# Mutating an antibody against a bacterial MmcQ/YjbR family DNA-binding protein

The target was a bacterial MmcQ/YjbR family DNA-binding protein: MDRITVNPLTFADVCALAATLPSVEVGTSYGTPALKVRDKAFARLWEDGTTLVLKVPFAVRDHLLASAPATYFVTDHYLGYPAVLVRLGAANTEELTPLLEEAWRQVAPKRLLQEHERLHGDSKSQPG

The starting antibody Fv: VH: EVQLVESGGGLVQPGGSLRLSCAASEFISIKDIMSWVRQAPGKGLEWVSVIYGRRLTVYADSVKGRFTISRDSSKNTLYLQMNSLRAEDTAVYYCARGEMYLYYDYWGQGTLVTVSS VL: DIQMTQPPSPLFASVGDRVTITCRASQSITNRVAWYQQKPGKAPKLLIYKASNLQSGVPSRFSGSGSETEFTLTISSLQPDDFATYYCQQDYSPYVTFGQGTKVEIK

Computed backbone of the complex, before any changes:
Amino acid sequence: MDRITVNPLTFADVCALAATLPSVEVGTSYGTPALKVRDKAFARLWEDGTTLVLKVPFAVRDHLLASAPATYFVTDHYLGYPAVLVRLGAANTEELTPLLEEAWRQVAPKRLLQEHERLHGDSKSQPG
Amino acid sequence: EVQLVESGGGLVQPGGSLRLSCAASEFISIKDIMSWVRQAPGKGLEWVSVIYGRRLTVYADSVKGRFTISRDSSKNTLYLQMNSLRAEDTAVYYCARGEMYLYYDYWGQGTLVTVSS
Amino acid sequence: DIQMTQPPSPLFASVGDRVTITCRASQSITNRVAWYQQKPGKAPKLLIYKASNLQSGVPSRFSGSGSETEFTLTISSLQPDDFATYYCQQDYSPYVTFGQGTKVEIK
């Protein structure tokens, strides 16, 4: 018996989580909704409507796959691509929010990264 | 208690432009999701556009490229710039608020836009 | 686009009736349905969100149920104030869609 029934996240919820990131637009990538910066996608809805394809460095993916395999997975198609698949039905906002920001950082132009860091404190992580 | 008041509706010829405003009586948080929803006379509700935060926008296919949603948090106001208007755009336009979600707990009274030759 | 289908209008009922209004989604939308009441010349009013949660200030005779593709709004004992048009809406996608509405009219 579950102690708490968690409502599944949707792509609409993902948009709400990404709304604080500079210059994010909703568009399409491979025929499904995607989050983009300057036409570069960093997240997109998989064709099943319940899985998010999220840009992450390979090391971050390896950690996610090991620590939370009920939520994060990868298929053979994505093995060589720096992305992880996220089961939105198992994800939560606290966990997904920082991952969305990291994904955004991988595609955001240098000027947006610098402005974002200035407004939101001392991120000493490598920008890119 | 948030009150939303739309303005800027009126009669316009096809191909014309109109700018709608939605003033809120209380501060609208950056987390509030603001939308435009329209209703043609005698018809049902049709979503038009949404803005998340300051600039994350989504549009219905029927208006994409012609309409622009924006907000000015210093004036606590939501806008809809409507260009290249068509007869099919004739409707009452409502602004609506969703607190972190896309279900709308507050609606304005609506403003009528009529596009007619 | 996720299509939301409501049965043909109008639905005729008398004060005191139990009224059910159905809504079908063209794909699974989990529990992401809201219900609105609209009276002529007025803006819609939110009744139910996330399929079954009653909005604050809405009378307890209103309830919602369903998940995935099939959803129901129920009025347990129709009151004179309840003659109105009812819309379902999915908020599963940022591309929001509404049902065409079901008008509840006096029998």

Every structure and outcome here was computed, so "better" and "worse" refer to predictions and not to measured affinities.

## Heavy-chain R55S

The first design carried R55S in CDR-H2 (numbering runs sequentially along each chain), and it ranked better than the start. Heavy-chain Arg55 had made no lasting contact with the target, whereas serine hydrogen-bonded to the backbone of target Ser23. Nearby, heavy-chain Tyr52 gained contact with target Ala19, and Leu56 with target Cys15.

Serine holds its hydroxyl close to the main chain, which probably suited a spot so near a target loop. R55S was carried forward.

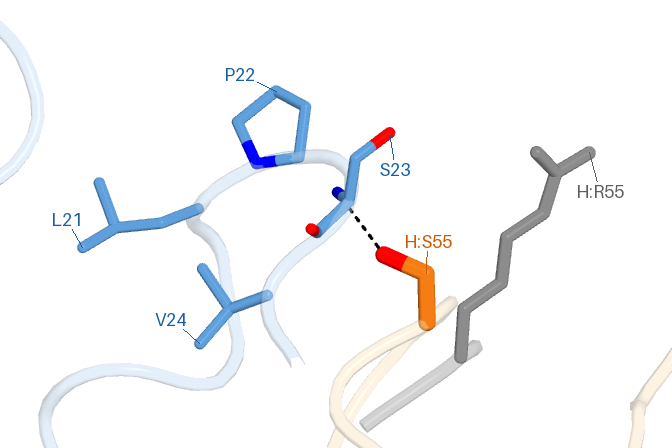
Heavy-chain R55S beside target Leu21 through Val24, with the old side chain in gray, the new one in orange and target residues in blue. These views use one predicted model apiece and draw its polar contacts as dashes; only those that persist from model to model count as bonds in the text.

## Heavy-chain G53A

G53A, also in CDR-H2, ranked far worse than the best design so far. Heavy-chain Gly53 had only grazed target Ala19, yet with alanine the complex could not be modelled reliably. There may have been no room for a methyl group, or the loop may have needed a backbone shape that glycine adopts more easily.

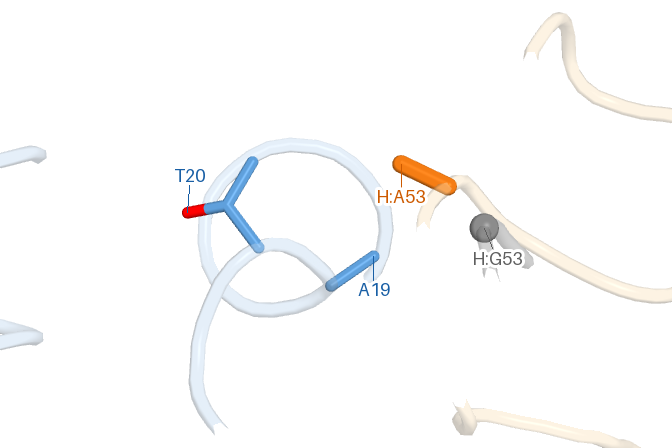
Heavy-chain G53A near target Ala19 and Thr20.

## Heavy-chain L56V + light-chain T30Q

This design paired L56V in CDR-H2 with T30Q in CDR-L1 and was predicted to bind better. Heavy-chain Leu56 had rested against target Cys15, Ala18, Ala19 and Val24, and the shorter valine kept all but Cys15. Light-chain Gln30 lay against target Pro8, which threonine had scarcely reached.

Heavy-chain Ser55 also gained a hydrogen bond to the backbone of target Leu21, contact with Pro22 and a main-chain hydrogen bond with Val24. Meanwhile, heavy-chain Tyr52 lost touch with target Ala19, and light-chain Arg32 stopped packing against target Thr10.

Valine may have let CDR-H2 settle closer while glutamine extended the reach of CDR-L1, but neither was tested alone. Both were kept.

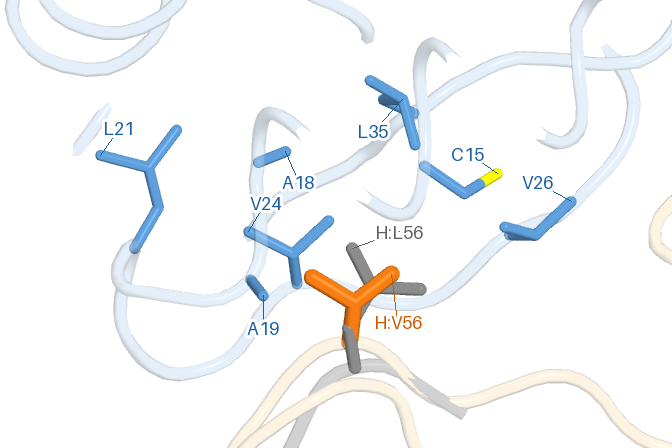
Heavy-chain L56V among target residues including Cys15, Ala18, Ala19 and Val24.

## Light-chain Y95L

With Y95L in CDR-L3, the design ranked worse. Light-chain Tyr95 had leaned on target Val26 and Pro33, while leucine made no consistent contact. Aromatic rings pack well against proline, and leucine, although hydrophobic, apparently lacked the reach or flat face for this patch.

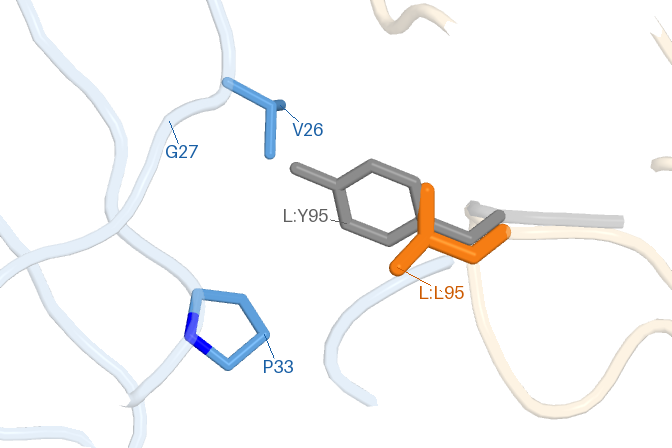
Light-chain Y95L near target Val26, Gly27 and Pro33.

## Light-chain N31Y

Predicted binding was worse with N31Y in CDR-L1. Light-chain Asn31 had no persistent partner in the best design so far, and tyrosine added a hydrogen bond to target Asn7. The contacts therefore did not explain the decline, a reminder that a new hydrogen bond need not improve a design.

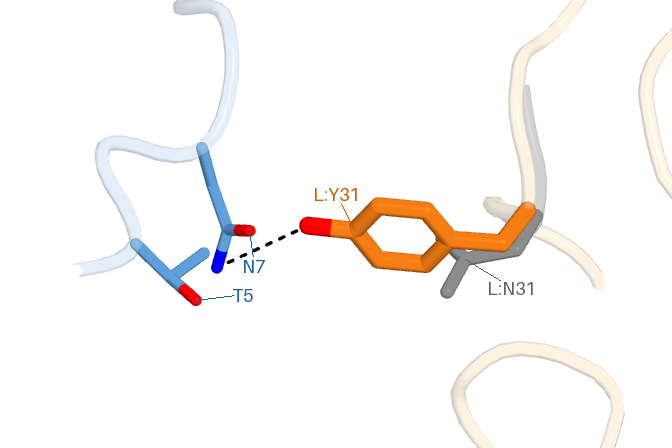
Light-chain N31Y beside target Thr5 and Asn7.

## Light-chain R32V + Y92S

Combining R32V in CDR-L1 with Y92S in CDR-L3 gave a design that ranked far worse. Light-chain Arg32 had formed a salt bridge with target Asp13 and a hydrogen bond to the backbone of Pro8. Light-chain Tyr92 had lain against target Thr10 and hydrogen-bonded to it through its own backbone.

The variant had no trustworthy placement on the target. Valine cannot form a salt bridge and serine offers little packing surface, so either loss could have been responsible.

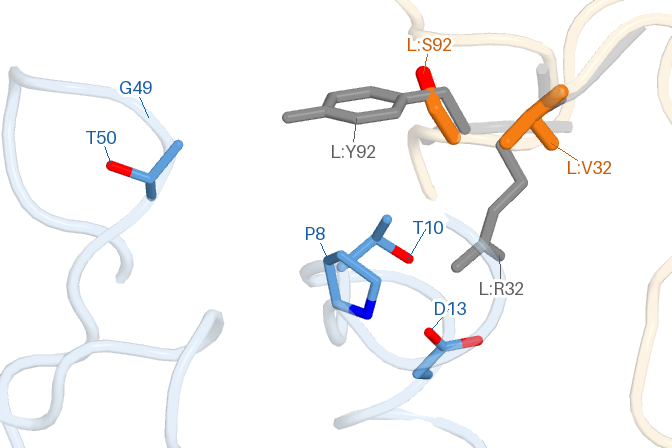
Light-chain R32V + Y92S, laid onto the earlier design's pose, near target Pro8, Thr10 and Asp13.

## Light-chain N31K + Y92G

N31K + Y92G, in CDR-L1 and CDR-L3, was predicted to bind far worse. Neither asparagine nor lysine at light-chain position 31 engaged the target steadily. Light-chain Gly92 kept the backbone hydrogen bond to target Thr10 but lost tyrosine's packing against it.

Losing the ring, or loosening the loop with glycine, was a plausible cause, though lysine may have contributed. The surviving hydrogen bond was not enough to preserve the ranking.

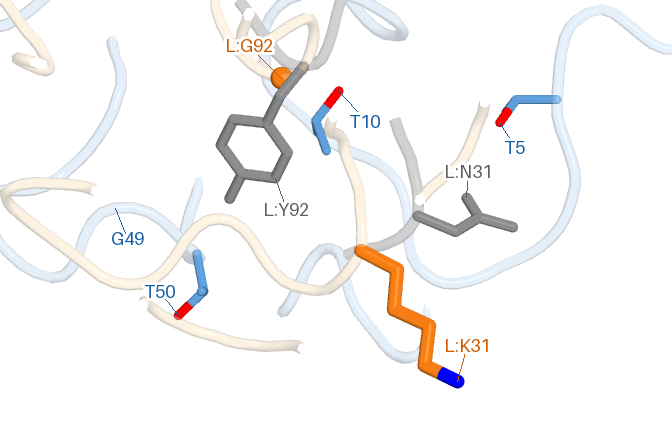
Light-chain N31K + Y92G with target Thr5, Thr10, Gly49 and Thr50.

## Heavy-chain T57I

T57I in CDR-H2 ranked about the same as the best design so far. Threonine and isoleucine both made main-chain hydrogen bonds with Val24 and Val26 in a target strand, and heavy-chain Val56 picked up contact with target Cys15.

Because position 57 worked through its backbone, swapping one β-branched, strand-friendly side chain for another probably mattered little. Threonine stayed.

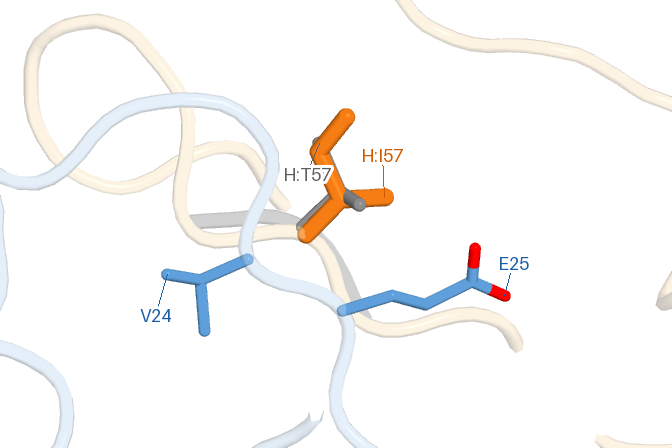
Heavy-chain T57I alongside target Val24 and Glu25.

## Heavy-chain S55R

The next design, S55R, restored the original CDR-H2 arginine and ranked far worse. Heavy-chain Ser55 had hydrogen-bonded to the backbones of target Ala19 and Leu21, touched Pro22 and paired its main chain with Val24. Arginine lay against Leu21 and Pro22 and reached target Glu115 for a salt bridge, but the hydrogen bonds were gone.

As in the first design, serine came out ahead. A close fit to the target's backbone seemed to be worth more than a charge pair at the end of a flexible side chain.

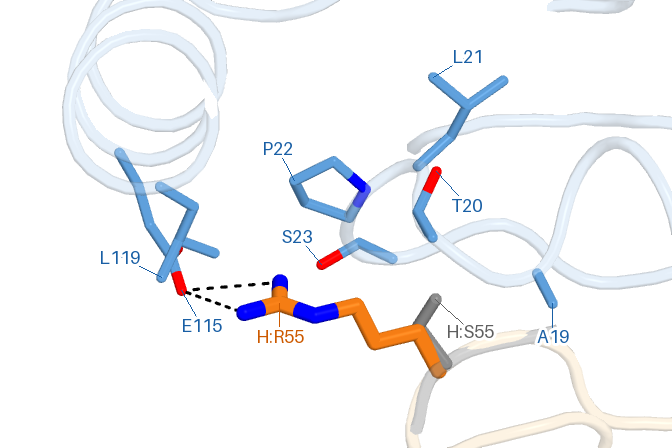
Heavy-chain S55R with target Ala19 through Ser23, Glu115 and Leu119.

## Heavy-chain Y52F + S55R

Y52F + S55R, both in CDR-H2, also ranked far worse. Heavy-chain Tyr52 had covered Cys15 and Ala16 on a target helix, with Ser55 gripping the loop that follows. After the mutations, the model could not place the antibody with confidence.

S55R alone had already caused a large drop, so this design said little about whether the tyrosine's hydroxyl mattered.

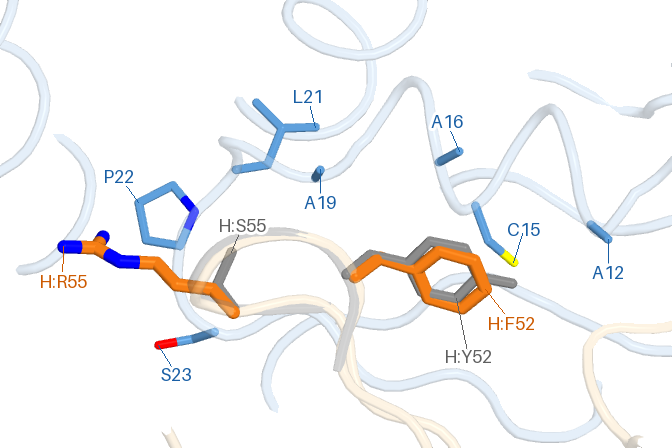
Heavy-chain Y52F + S55R near target Cys15, Ala16, Leu21 and Pro22.

## Heavy-chain Y52K + G53S

The CDR-H2 pair Y52K + G53S was predicted to bind far worse. No dependable complex emerged to replace the one in which heavy-chain Tyr52 sat on target Cys15 and Ala16 and Gly53 skimmed Ala19.

Lysine put a charge where a ring had covered a nonpolar surface, and serine added bulk where even alanine had fared badly. Either change might have been enough.

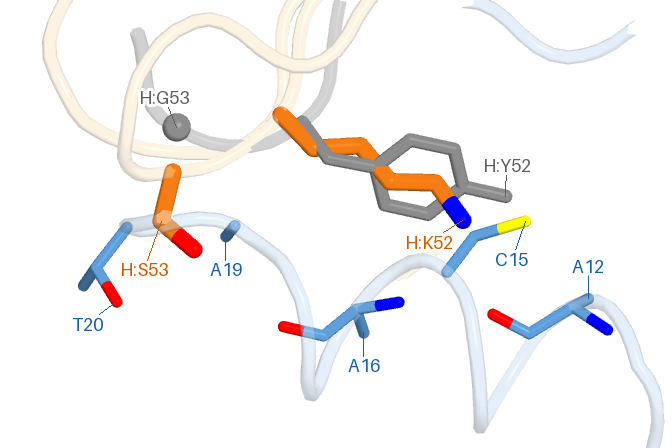
Heavy-chain Y52K + G53S, laid onto the earlier design's pose, near target Cys15, Ala16 and Ala19.

## Light-chain D91N

D91N in CDR-L3 left the ranking essentially unchanged. Aspartate and asparagine each only brushed target Ala12, suggesting that the negative charge at light-chain position 91 did little for this interface. The mutation was not kept.

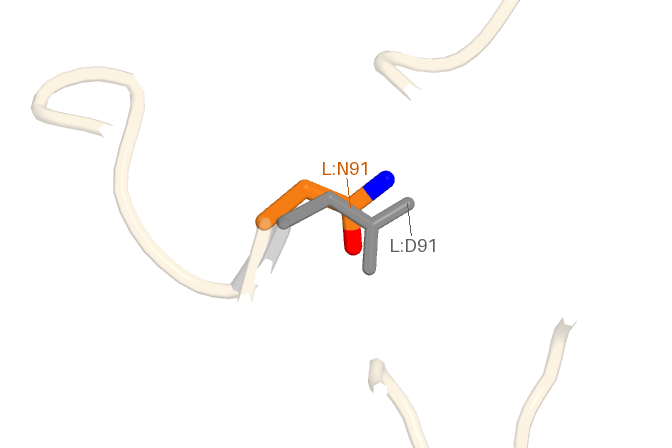
Light-chain D91N, with no target residue close enough to be drawn.

## Heavy-chain L102Q

With L102Q in CDR-H3, the design ranked better. Heavy-chain Leu102 had made only glancing contact with target Ala12, and glutamine had no steady partner. Elsewhere, heavy-chain Val56 gained contact with target Cys15, while light-chain Arg32 lost its hydrogen bond to the backbone of target Pro8.

These shifts did not clearly explain the gain, especially as the same Cys15 contact had appeared with T57I to no benefit. The effect may have been indirect. L102Q joined the best design so far.

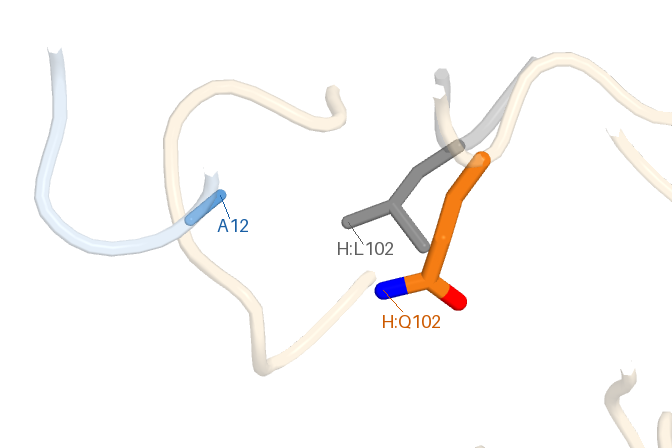
Heavy-chain L102Q near target Ala12.

## Light-chain N31T

N31T in CDR-L1 made no appreciable difference to predicted binding. Light-chain Asn31 had been at the fringe of target Asn7, and threonine made no lasting contact. This position seemed to tolerate a small polar residue better than a bulky tyrosine. Asparagine was retained.

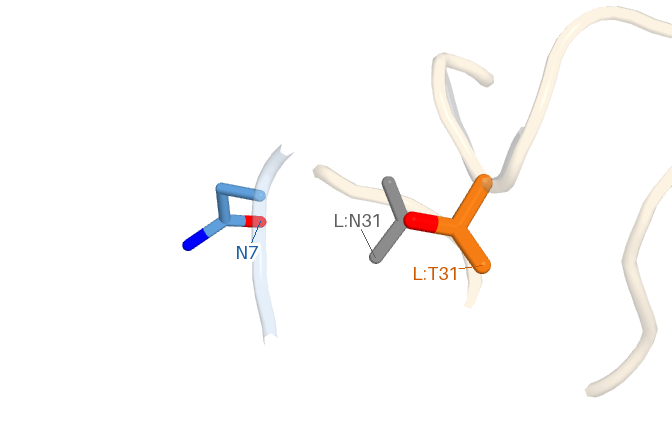
Light-chain N31T near target Asn7.

## The final design

The best design overall combined heavy-chain R55S + L56V + L102Q with light-chain T30Q. It ranked far better than the start, and its interface was predicted with confidence.

Its sequence: VH: EVQLVESGGGLVQPGGSLRLSCAASEFISIKDIMSWVRQAPGKGLEWVSVIYGRSVTVYADSVKGRFTISRDSSKNTLYLQMNSLRAEDTAVYYCARGEMYQYYDYWGQGTLVTVSS VL: DIQMTQPPSPLFASVGDRVTITCRASQSIQNRVAWYQQKPGKAPKLLIYKASNLQSGVPSRFSGSGSETEFTLTISSLQPDDFATYYCQQDYSPYVTFGQGTKVEIK

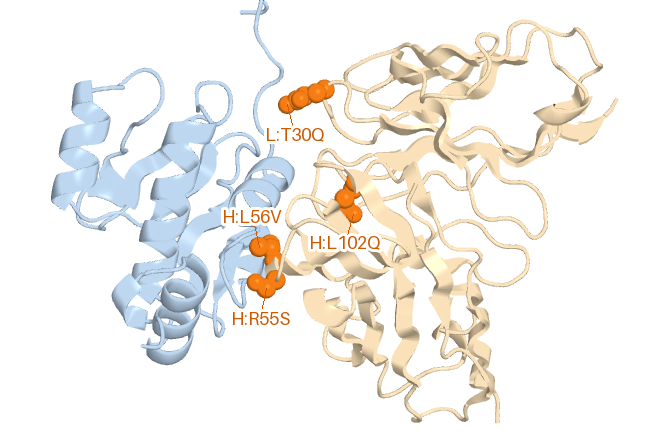
The final complex, with the target in pale blue, the antibody in pale orange and side chains that differ from the start as orange spheres.

## What this target wants from a binder

The predictions favored a CDR-H2 fitted closely to the target's backbone. In the final model, heavy-chain Arg54, Ser55 and Thr57 made main-chain hydrogen bonds with target Ala19, Val24 and Val26, and Ser55 also bonded to the backbones of Leu21 and Ser23. The preferred heavy-chain residues were glycine at 53 and serine at 55, with threonine or isoleucine at 57. Nonpolar packing came from Tyr52 on target Cys15 and Ala16, and from a compact Val56 among Cys15, Ala18, Ala19 and Val24. Glutamine was favored over leucine at heavy-chain 102, for unclear reasons.

On the light chain, the predictions favored an aromatic Tyr95 against target Val26 and Pro33, with Pro94, never varied, resting on Phe11, Ala12 and Cys15. They also supported Gln30 at target Pro8, a positive Arg32 opposite Asp13 and the Tyr92 ring on Thr10, although these were changed only in paired mutations.

The changes to avoid, by these predictions, were a side chain at heavy-chain 53, arginine at heavy-chain 55, leucine at light-chain 95, tyrosine at light-chain 31 and the combinations that removed light-chain Tyr92. An extra hydrogen bond or salt bridge was no guarantee of a better rank.